Designing a minibinder against an Oligoflexus GreA/GreB family elongation factor

The target is a GreA/GreB family elongation factor from Oligoflexus.

Target sequence: MKTVTQFQDIKTEQRIEMITDQDLKRVLSFLRGDCRDISIVEMWEEKIEKAEIIMQDEAPPDLVTMNSIIRCGDSNFTLVFPREADIDQGRISILAPLGMALLGARVGQTISWQARDGQMRALVIDSISYQPEASGDWHL

Starting binder sequence: MTYEEVRKKLSPEERILLNAILKVLDRPPPPNPEKVVRILLLVSGFSELISSYVLEVVKAHYPPEVRDEIIEGYEKRKKEQQ

This is the structural model for those sequences.
Amino acid sequence: MKTVTQFQDIKTEQRIEMITDQDLKRVLSFLRGDCRDISIVEMWEEKIEKAEIIMQDEAPPDLVTMNSIIRCGDSNFTLVFPREADIDQGRISILAPLGMALLGARVGQTISWQARDGQMRALVIDSISYQPEASGDWHL
Amino acid sequence: MTYEEVRKKLSPEERILLNAILKVLDRPPPPNPEKVVRILLLVSGFSELISSYVLEVVKAHYPPEVRDEIIEGYEKRKKEQQ
Repeated sequence: MKTVTQFQDIKTEQRIEMITDQDLKRVLSFLRGDCRDISIVEMWEEKIEKAEIIMQDEAPPDLVTMNSIIRCGDSNFTLVFPREADIDQGRISILAPLGMALLGARVGQTISWQARDGQMRALVIDSISYQPEASGDWHL
Repeated sequence: MTYEEVRKKLSPEERILLNAILKVLDRPPPPNPEKVVRILLLVSGFSELISSYVLEVVKAHYPPEVRDEIIEGYEKRKKEQQ
């Protein structure tokens, strides 16, 4: 009982998404110059409006950030901008629904997104095997 | 300038940034001075109009000792970037 309640309380308190100042700068610069799809801009507007801006050096090691490598079950995903996307290598664009759901999520969190067929999908983030911030790769 | 006057002059991307910044500044507890300085530096690299407006909000919302620390830290770091 208490353990289940404690897990629910923790998940509820961690529902606020976090975006680093560096990733916010990167996303907004992309939306300004490289993105022409208004619906994508509006989806990012809603996501950023709900998020807390944190400093890059304050990023907890379990936070999914740009260029993080994330393990979900037997799959690995790398969160990238569209120019670097390659689904066969697990390089997921932040413009894809899965990419938007991943950015700002934490290890242990269940994320959900609407797939291209209209169906809701979900997966659990098992670990982050590479996070630039934790590795000191500030220049990425 | 009022929020609406500023907002009308902004692109959609700039409105996203402004709204996110104002939300952070209005959260209890308000951000510490160092975090505010870093936010101002972020904004100054993106939009001069937003940075000017956010600076006015900071001057209005923080006690004199805190806002002076923020302004001094911001101006020092902005000068070092140039």

All structures and binding outcomes described here are computed predictions, not experimental measurements.

What does F46T do to the starting design, the first parent? Binder Phe46, in helix 3, rests against target Leu28 and Arg32.

Prediction: The mutant ranks lower than the parent and is set aside. It has no reliable placement on the target, possibly because threonine is too short to cover the surface beneath the aromatic ring.

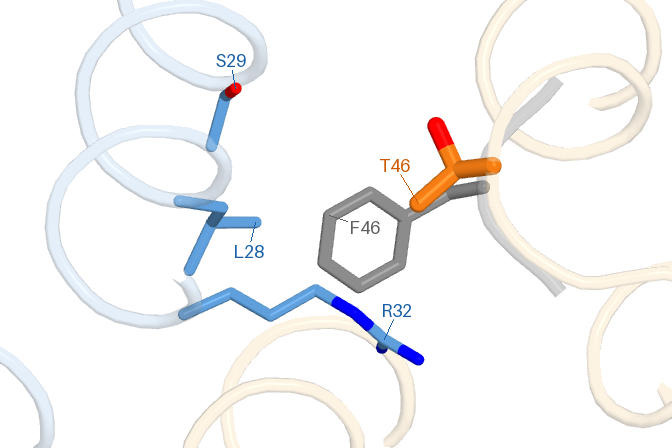
F46T beside target Leu28, Ser29 and Arg32, with the old side chain in gray, the new one in orange and target residues in blue. Each close-up shows one of several predicted models, with close polar atoms joined by dashes; the text counts only contacts that most of the models share.

How does L42I fare? Binder Leu42, also in helix 3, lies against target Lys25.

Prediction: This mutant is a poorer predicted binder, so Leu42 stays. Its bound arrangement is uncertain. Isoleucine matches leucine in size but branches closer to the backbone, which suggests that shape matters here.

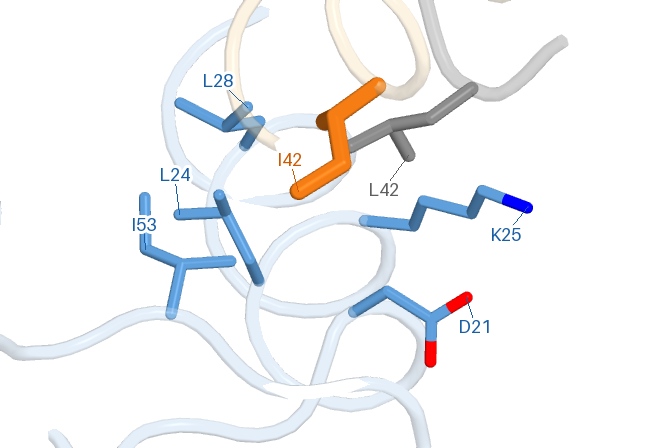
L42I with target Asp21, Leu24, Lys25, Leu28 and Ile53.

What about L42N, which puts a polar amide in place of the same binder leucine beside target Lys25?

Prediction: It scores below the parent and is dropped. No dependable complex emerges. Asparagine branches like leucine, so nonpolar character probably matters as well as shape, perhaps for contact with the lysine's hydrocarbon stem.

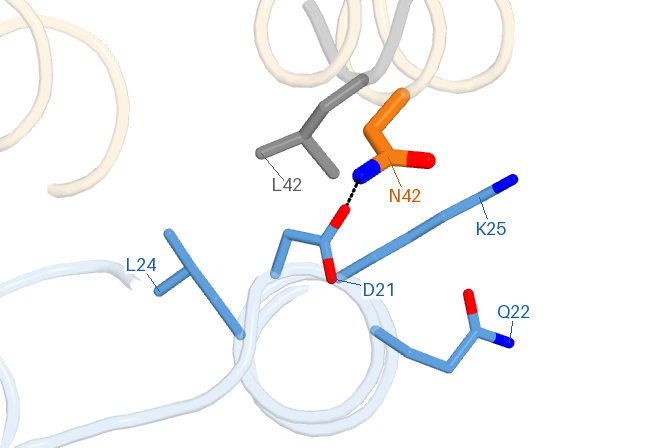
L42N with target Asp21, Gln22, Leu24 and Lys25.

What follows from V24E? Binder Val24, in helix 2, touches target Ile53, and its replacement is longer and negatively charged.

Prediction: The modelled interface improves, and this mutant becomes the parent. Binder Glu24 keeps the contact with target Ile53 and adds a hydrogen bond to its backbone, which seems to outweigh the like charge of nearby target Glu52. Elsewhere, binder Pro12 now meets target Ile38, and binder Lys35 meets target Met55.

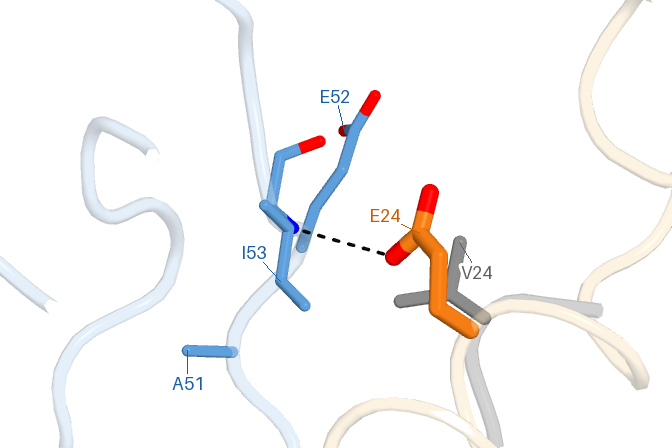
V24E near target Ala51, Glu52 and Ile53.

How does the design respond to I16Y? Binder Ile16, in helix 2, sits among target Leu28, Glu45 and Ile48.

Prediction: The mutant ranks far lower, and the parent keeps Ile16. The binder cannot be placed with confidence. A likely explanation is that tyrosine's long, rigid ring overfills a space suited to a compact aliphatic side chain.

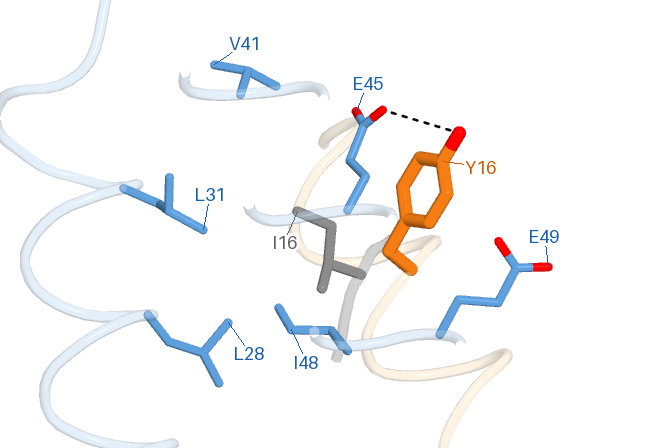
I16Y amid target Leu28, Leu31, Val41, Glu45, Ile48 and Glu49.

What is the effect of I21W, in helix 2, where binder Ile21 only grazes target Ile53?

Prediction: The result is a poorer predicted binder, and the edit is left behind. With no trustworthy pose to inspect, the cause is unclear, though the bulky indole may crowd either the interface or the binder's own helices.

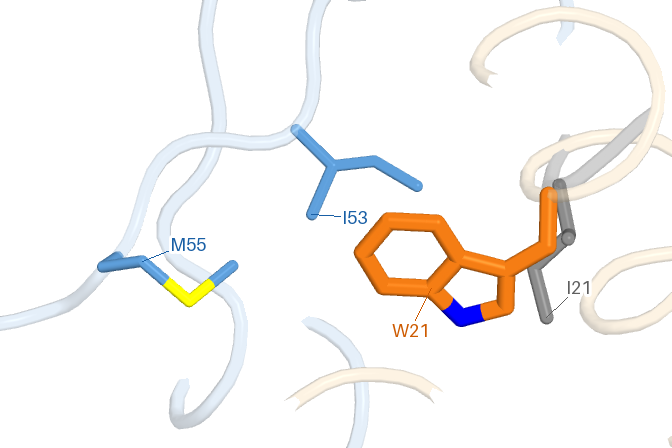
I21W next to target Ile53 and Met55.

Where does L17E leave the design? Binder Leu17, in helix 2, contacts target Leu24 and Leu28.

Prediction: It scores far below the parent, which stays unchanged. The mutant finds no convincing position on the target. Burying a carboxylate against leucines would strip away its water without offering a polar partner, which probably explains the loss.

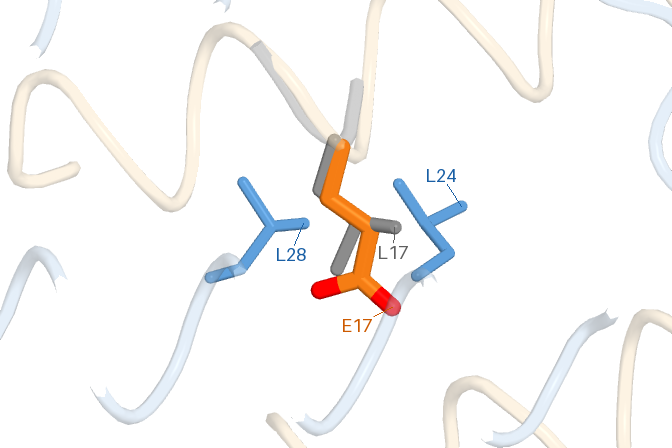
L17E facing target Leu24 and Leu28.

What happens with E13P? Binder Glu13, near the start of helix 2, lies against target Leu31 and Arg32 and forms a salt bridge with that arginine.

Prediction: This is a far better predicted binder and becomes the parent, now carrying V24E and E13P. Binder Pro13 gives up the salt bridge but still touches target Leu31 and Arg32 and also reaches Val41, while binder Glu14 settles against target Arg32. Proline is well tolerated in a helix's first turn, and its compact ring probably suits this largely nonpolar patch while steadying the backbone.

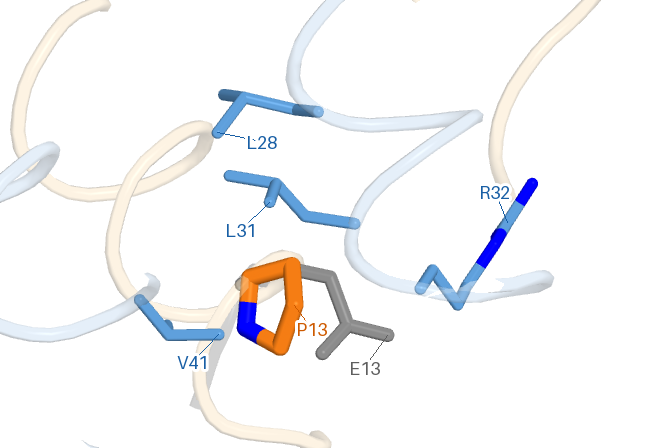
E13P with target Leu28, Leu31, Arg32 and Val41.

How does P13Y compare? It puts an aromatic side chain where binder Pro13 meets target Leu31, Arg32 and Val41.

Prediction: The modelled interface deteriorates sharply, so Pro13 is retained. Binder Tyr13 touches the same residues and even hydrogen bonds to the backbone of target Leu31 and Cys35. However, binder Pro12 and Glu14 lose their packing against target Ile38 and Arg32, respectively, and binder Lys35 loses a salt bridge to target Glu52. The larger ring may shift the whole binder, costing more elsewhere than it gains locally.

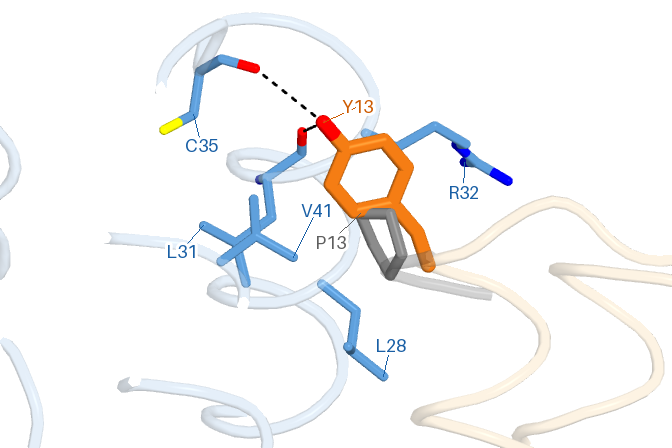
P13Y with target Leu28, Leu31, Arg32, Cys35 and Val41.

What comes of I39S? Binder Ile39, in helix 3, makes only glancing contact with target Met55.

Prediction: The mutant ranks far lower than the parent and is discarded. Binder Ser39 has no persistent contact with the target. Losing so light a touch hardly explains so large a drop, and a small polar residue may also weaken the helix or its packing within the binder.

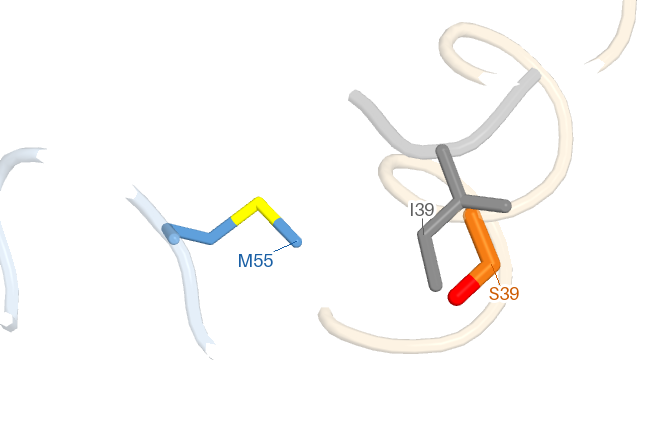
I39S beside target Met55.

What does V37I bring? Binder Val37 belongs to helix 3 and has no lasting contact with the target.

Prediction: It scores about level with the parent and is not carried forward. Binder Ile37 also stays clear of the target, so the extra carbon presumably has little bearing on the interface.

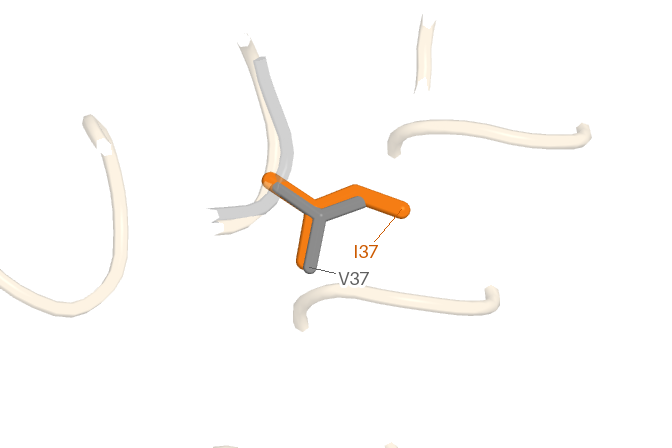
V37I, with no target residue close enough to be drawn.

How does Y53K turn out? It gives a positive charge to helix 4 in place of binder Tyr53, which does not consistently touch the target.

Prediction: The modelled interface is essentially unchanged, and the parent keeps its tyrosine. Binder Lys53 finds no regular partner on the target, likely because it lies too far away.

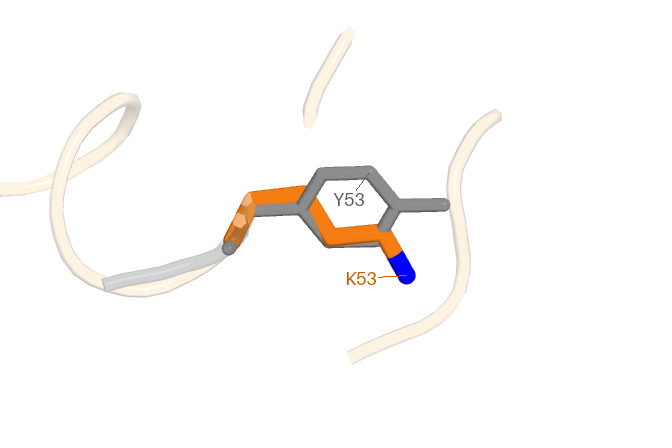
Y53K, with no target residue near enough to show.

And K8A, which shortens binder Lys8, a helix 1 residue without a stable target contact?

Prediction: Mutant and parent rank about equally, and the parent stands. Binder Ala8 does not engage the target either, suggesting that this lysine's charge adds little to predicted binding.

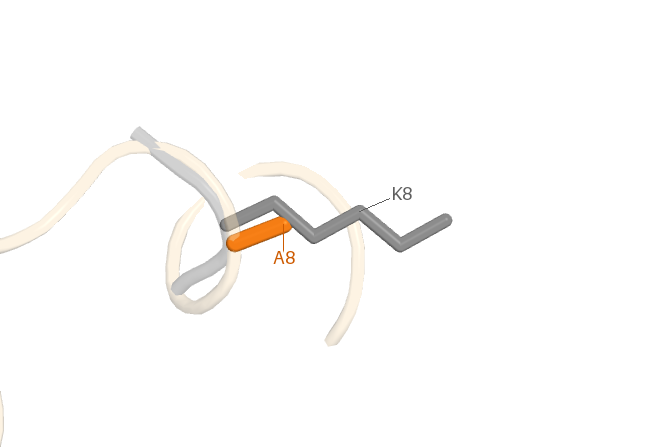
K8A, with no target residue within drawing range.

What results from E24L? Binder Glu24 rests on target Ile53 and hydrogen bonds to its backbone, close to the negative charge of target Glu52.

Prediction: The mutant is a far poorer predicted binder, so Glu24 remains. Leucine removes the charge conflict but loses the hydrogen bond and only brushes target Ile53. Binder Pro12, Pro13 and Leu17 also part from target Ile38, Val41 and Leu24, respectively. Since glutamate ranks higher than both valine and leucine here, its hydrogen bond plausibly helps seat all of helix 2.

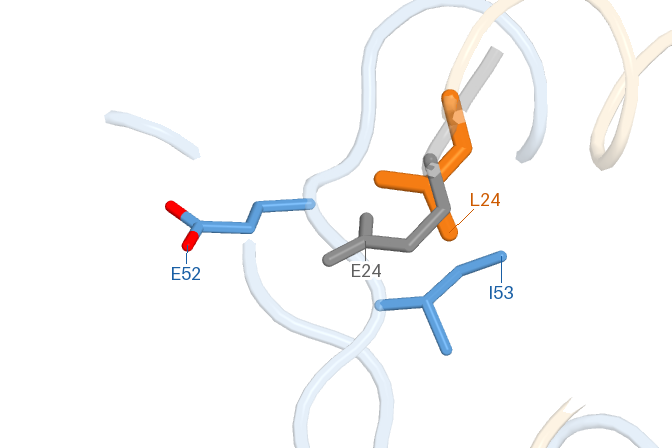
E24L near target Glu52 and Ile53.

How does K35L affect the design? Binder Lys35, in helix 3, forms a salt bridge with target Glu52, hydrogen bonds to the backbone of target Ile53 and lies along target Met55.

Prediction: It scores far below the parent and is not kept. The pose is too uncertain to assign contacts, but a leucine side chain can supply neither polar interaction, which is the probable cost.

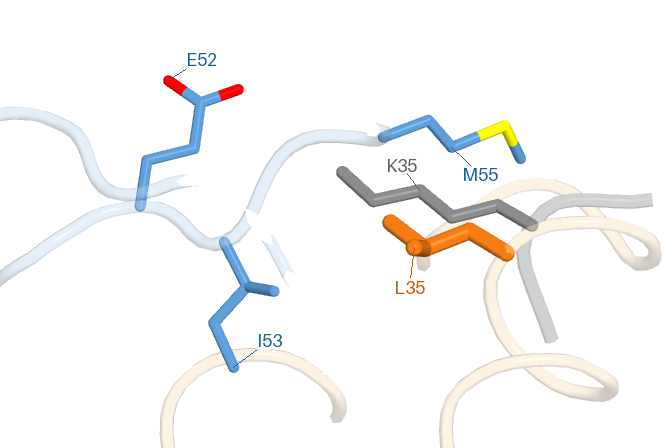
K35L with target Glu52, Ile53 and Met55.

What if the edit is K35I, placing a beta-branched side chain where binder Lys35 meets target Glu52, Ile53 and Met55?

Prediction: This mutant also ranks far lower, leaving Lys35 in place. Again there is no well-defined complex. The similar results for leucine and isoleucine point to a need for lysine's reach and charged tip.

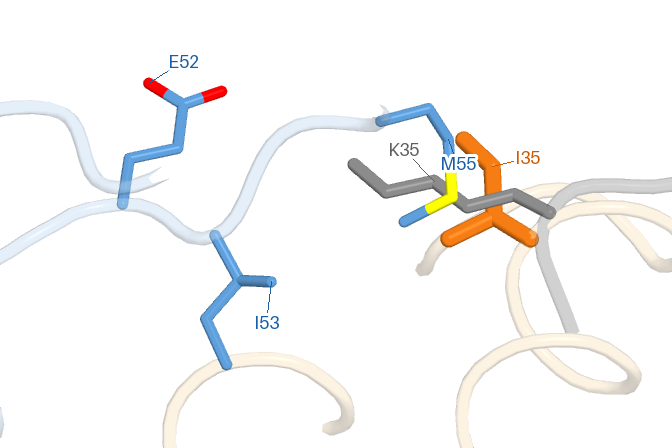
K35I with target Glu52, Ile53 and Met55.

What is the consequence of F46L? In the current parent, binder Phe46 covers target Leu28, Ser29 and Arg32, and its backbone hydrogen bonds to that arginine.

Prediction: The modelled interface deteriorates greatly, and Phe46 stays. Binder Leu46 preserves the backbone hydrogen bond but leans on target Lys25 instead of the patch the ring covers. Together with the threonine result, this suggests that the site needs a broad, flat side chain.

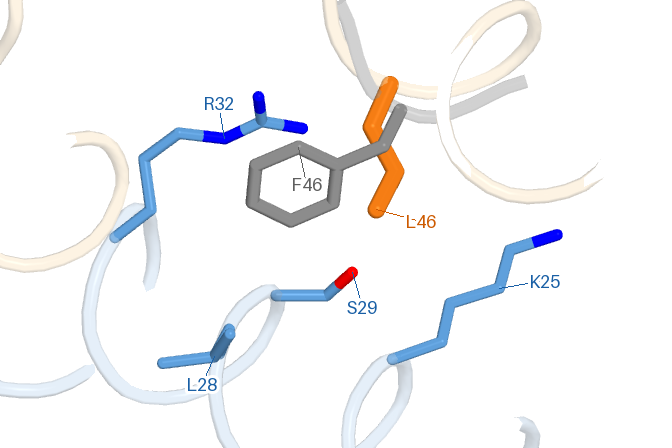
F46L beside target Lys25, Leu28, Ser29 and Arg32.

How does I39L perform? It moves the branch point of binder Ile39, the helix 3 residue that just skims target Met55.

Prediction: The mutant scores above the parent, and the edit is kept. Binder Leu39 now makes firm contact with target Met55. Leucine's shape probably brings more nonpolar surface to the methionine, and it favors a helix more than isoleucine or serine does.

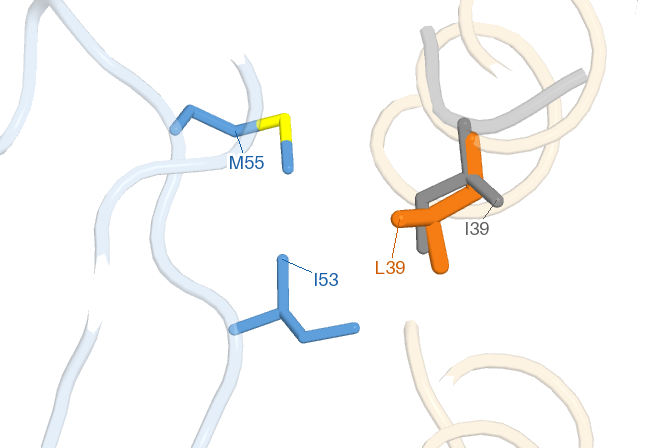
I39L next to target Ile53 and Met55.

The best design overall combines E13P, V24E and I39L. It is a far better predicted binder than the starting design, and its interface is modelled with confidence.

Final binder sequence: MTYEEVRKKLSPPERILLNAILKELDRPPPPNPEKVVRLLLLVSGFSELISSYVLEVVKAHYPPEVRDEIIEGYEKRKKEQQ

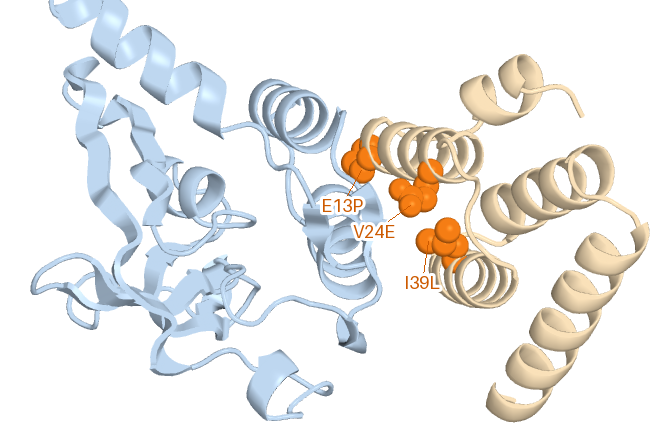
The whole final complex, with the target in pale blue, the binder in pale orange and the side chains changed by E13P, V24E and I39L as orange spheres.

What does this target want from a binder? The predictions favor closely fitted nonpolar side chains from helices 2 and 3 around target Leu28. Binder Pro13 suits the patch formed by target Leu31, Arg32 and Val41, while binder Ile16 and Leu17 provide aliphatic contact with target Leu28 and its neighbors. Leucine is preferred at binder position 42, against target Asp21 and Lys25, and phenylalanine at position 46, across target Leu28, Ser29 and Arg32.

Around target Ile53 and Met55, the predictions favor long polar side chains supported by nonpolar packing. Binder Glu24 and Lys35 both hydrogen bond to the backbone of target Ile53, while binder Lys35 and Leu39 rest on target Met55. Binder Arg38 also pairs with target Asp57, and binder Lys23 bonds to the backbone of target Glu49, though no mutant tests either.

The predictions disfavor bulky aromatics at binder positions 13, 16 and 21, charged or small polar replacements like those tried at 17, 39 and 42, beta branching at 42, smaller side chains at 46, and aliphatic ones at 24 and 35. The edits away from the interface, at binder positions 8, 37 and 53, offer no appreciable predicted gain.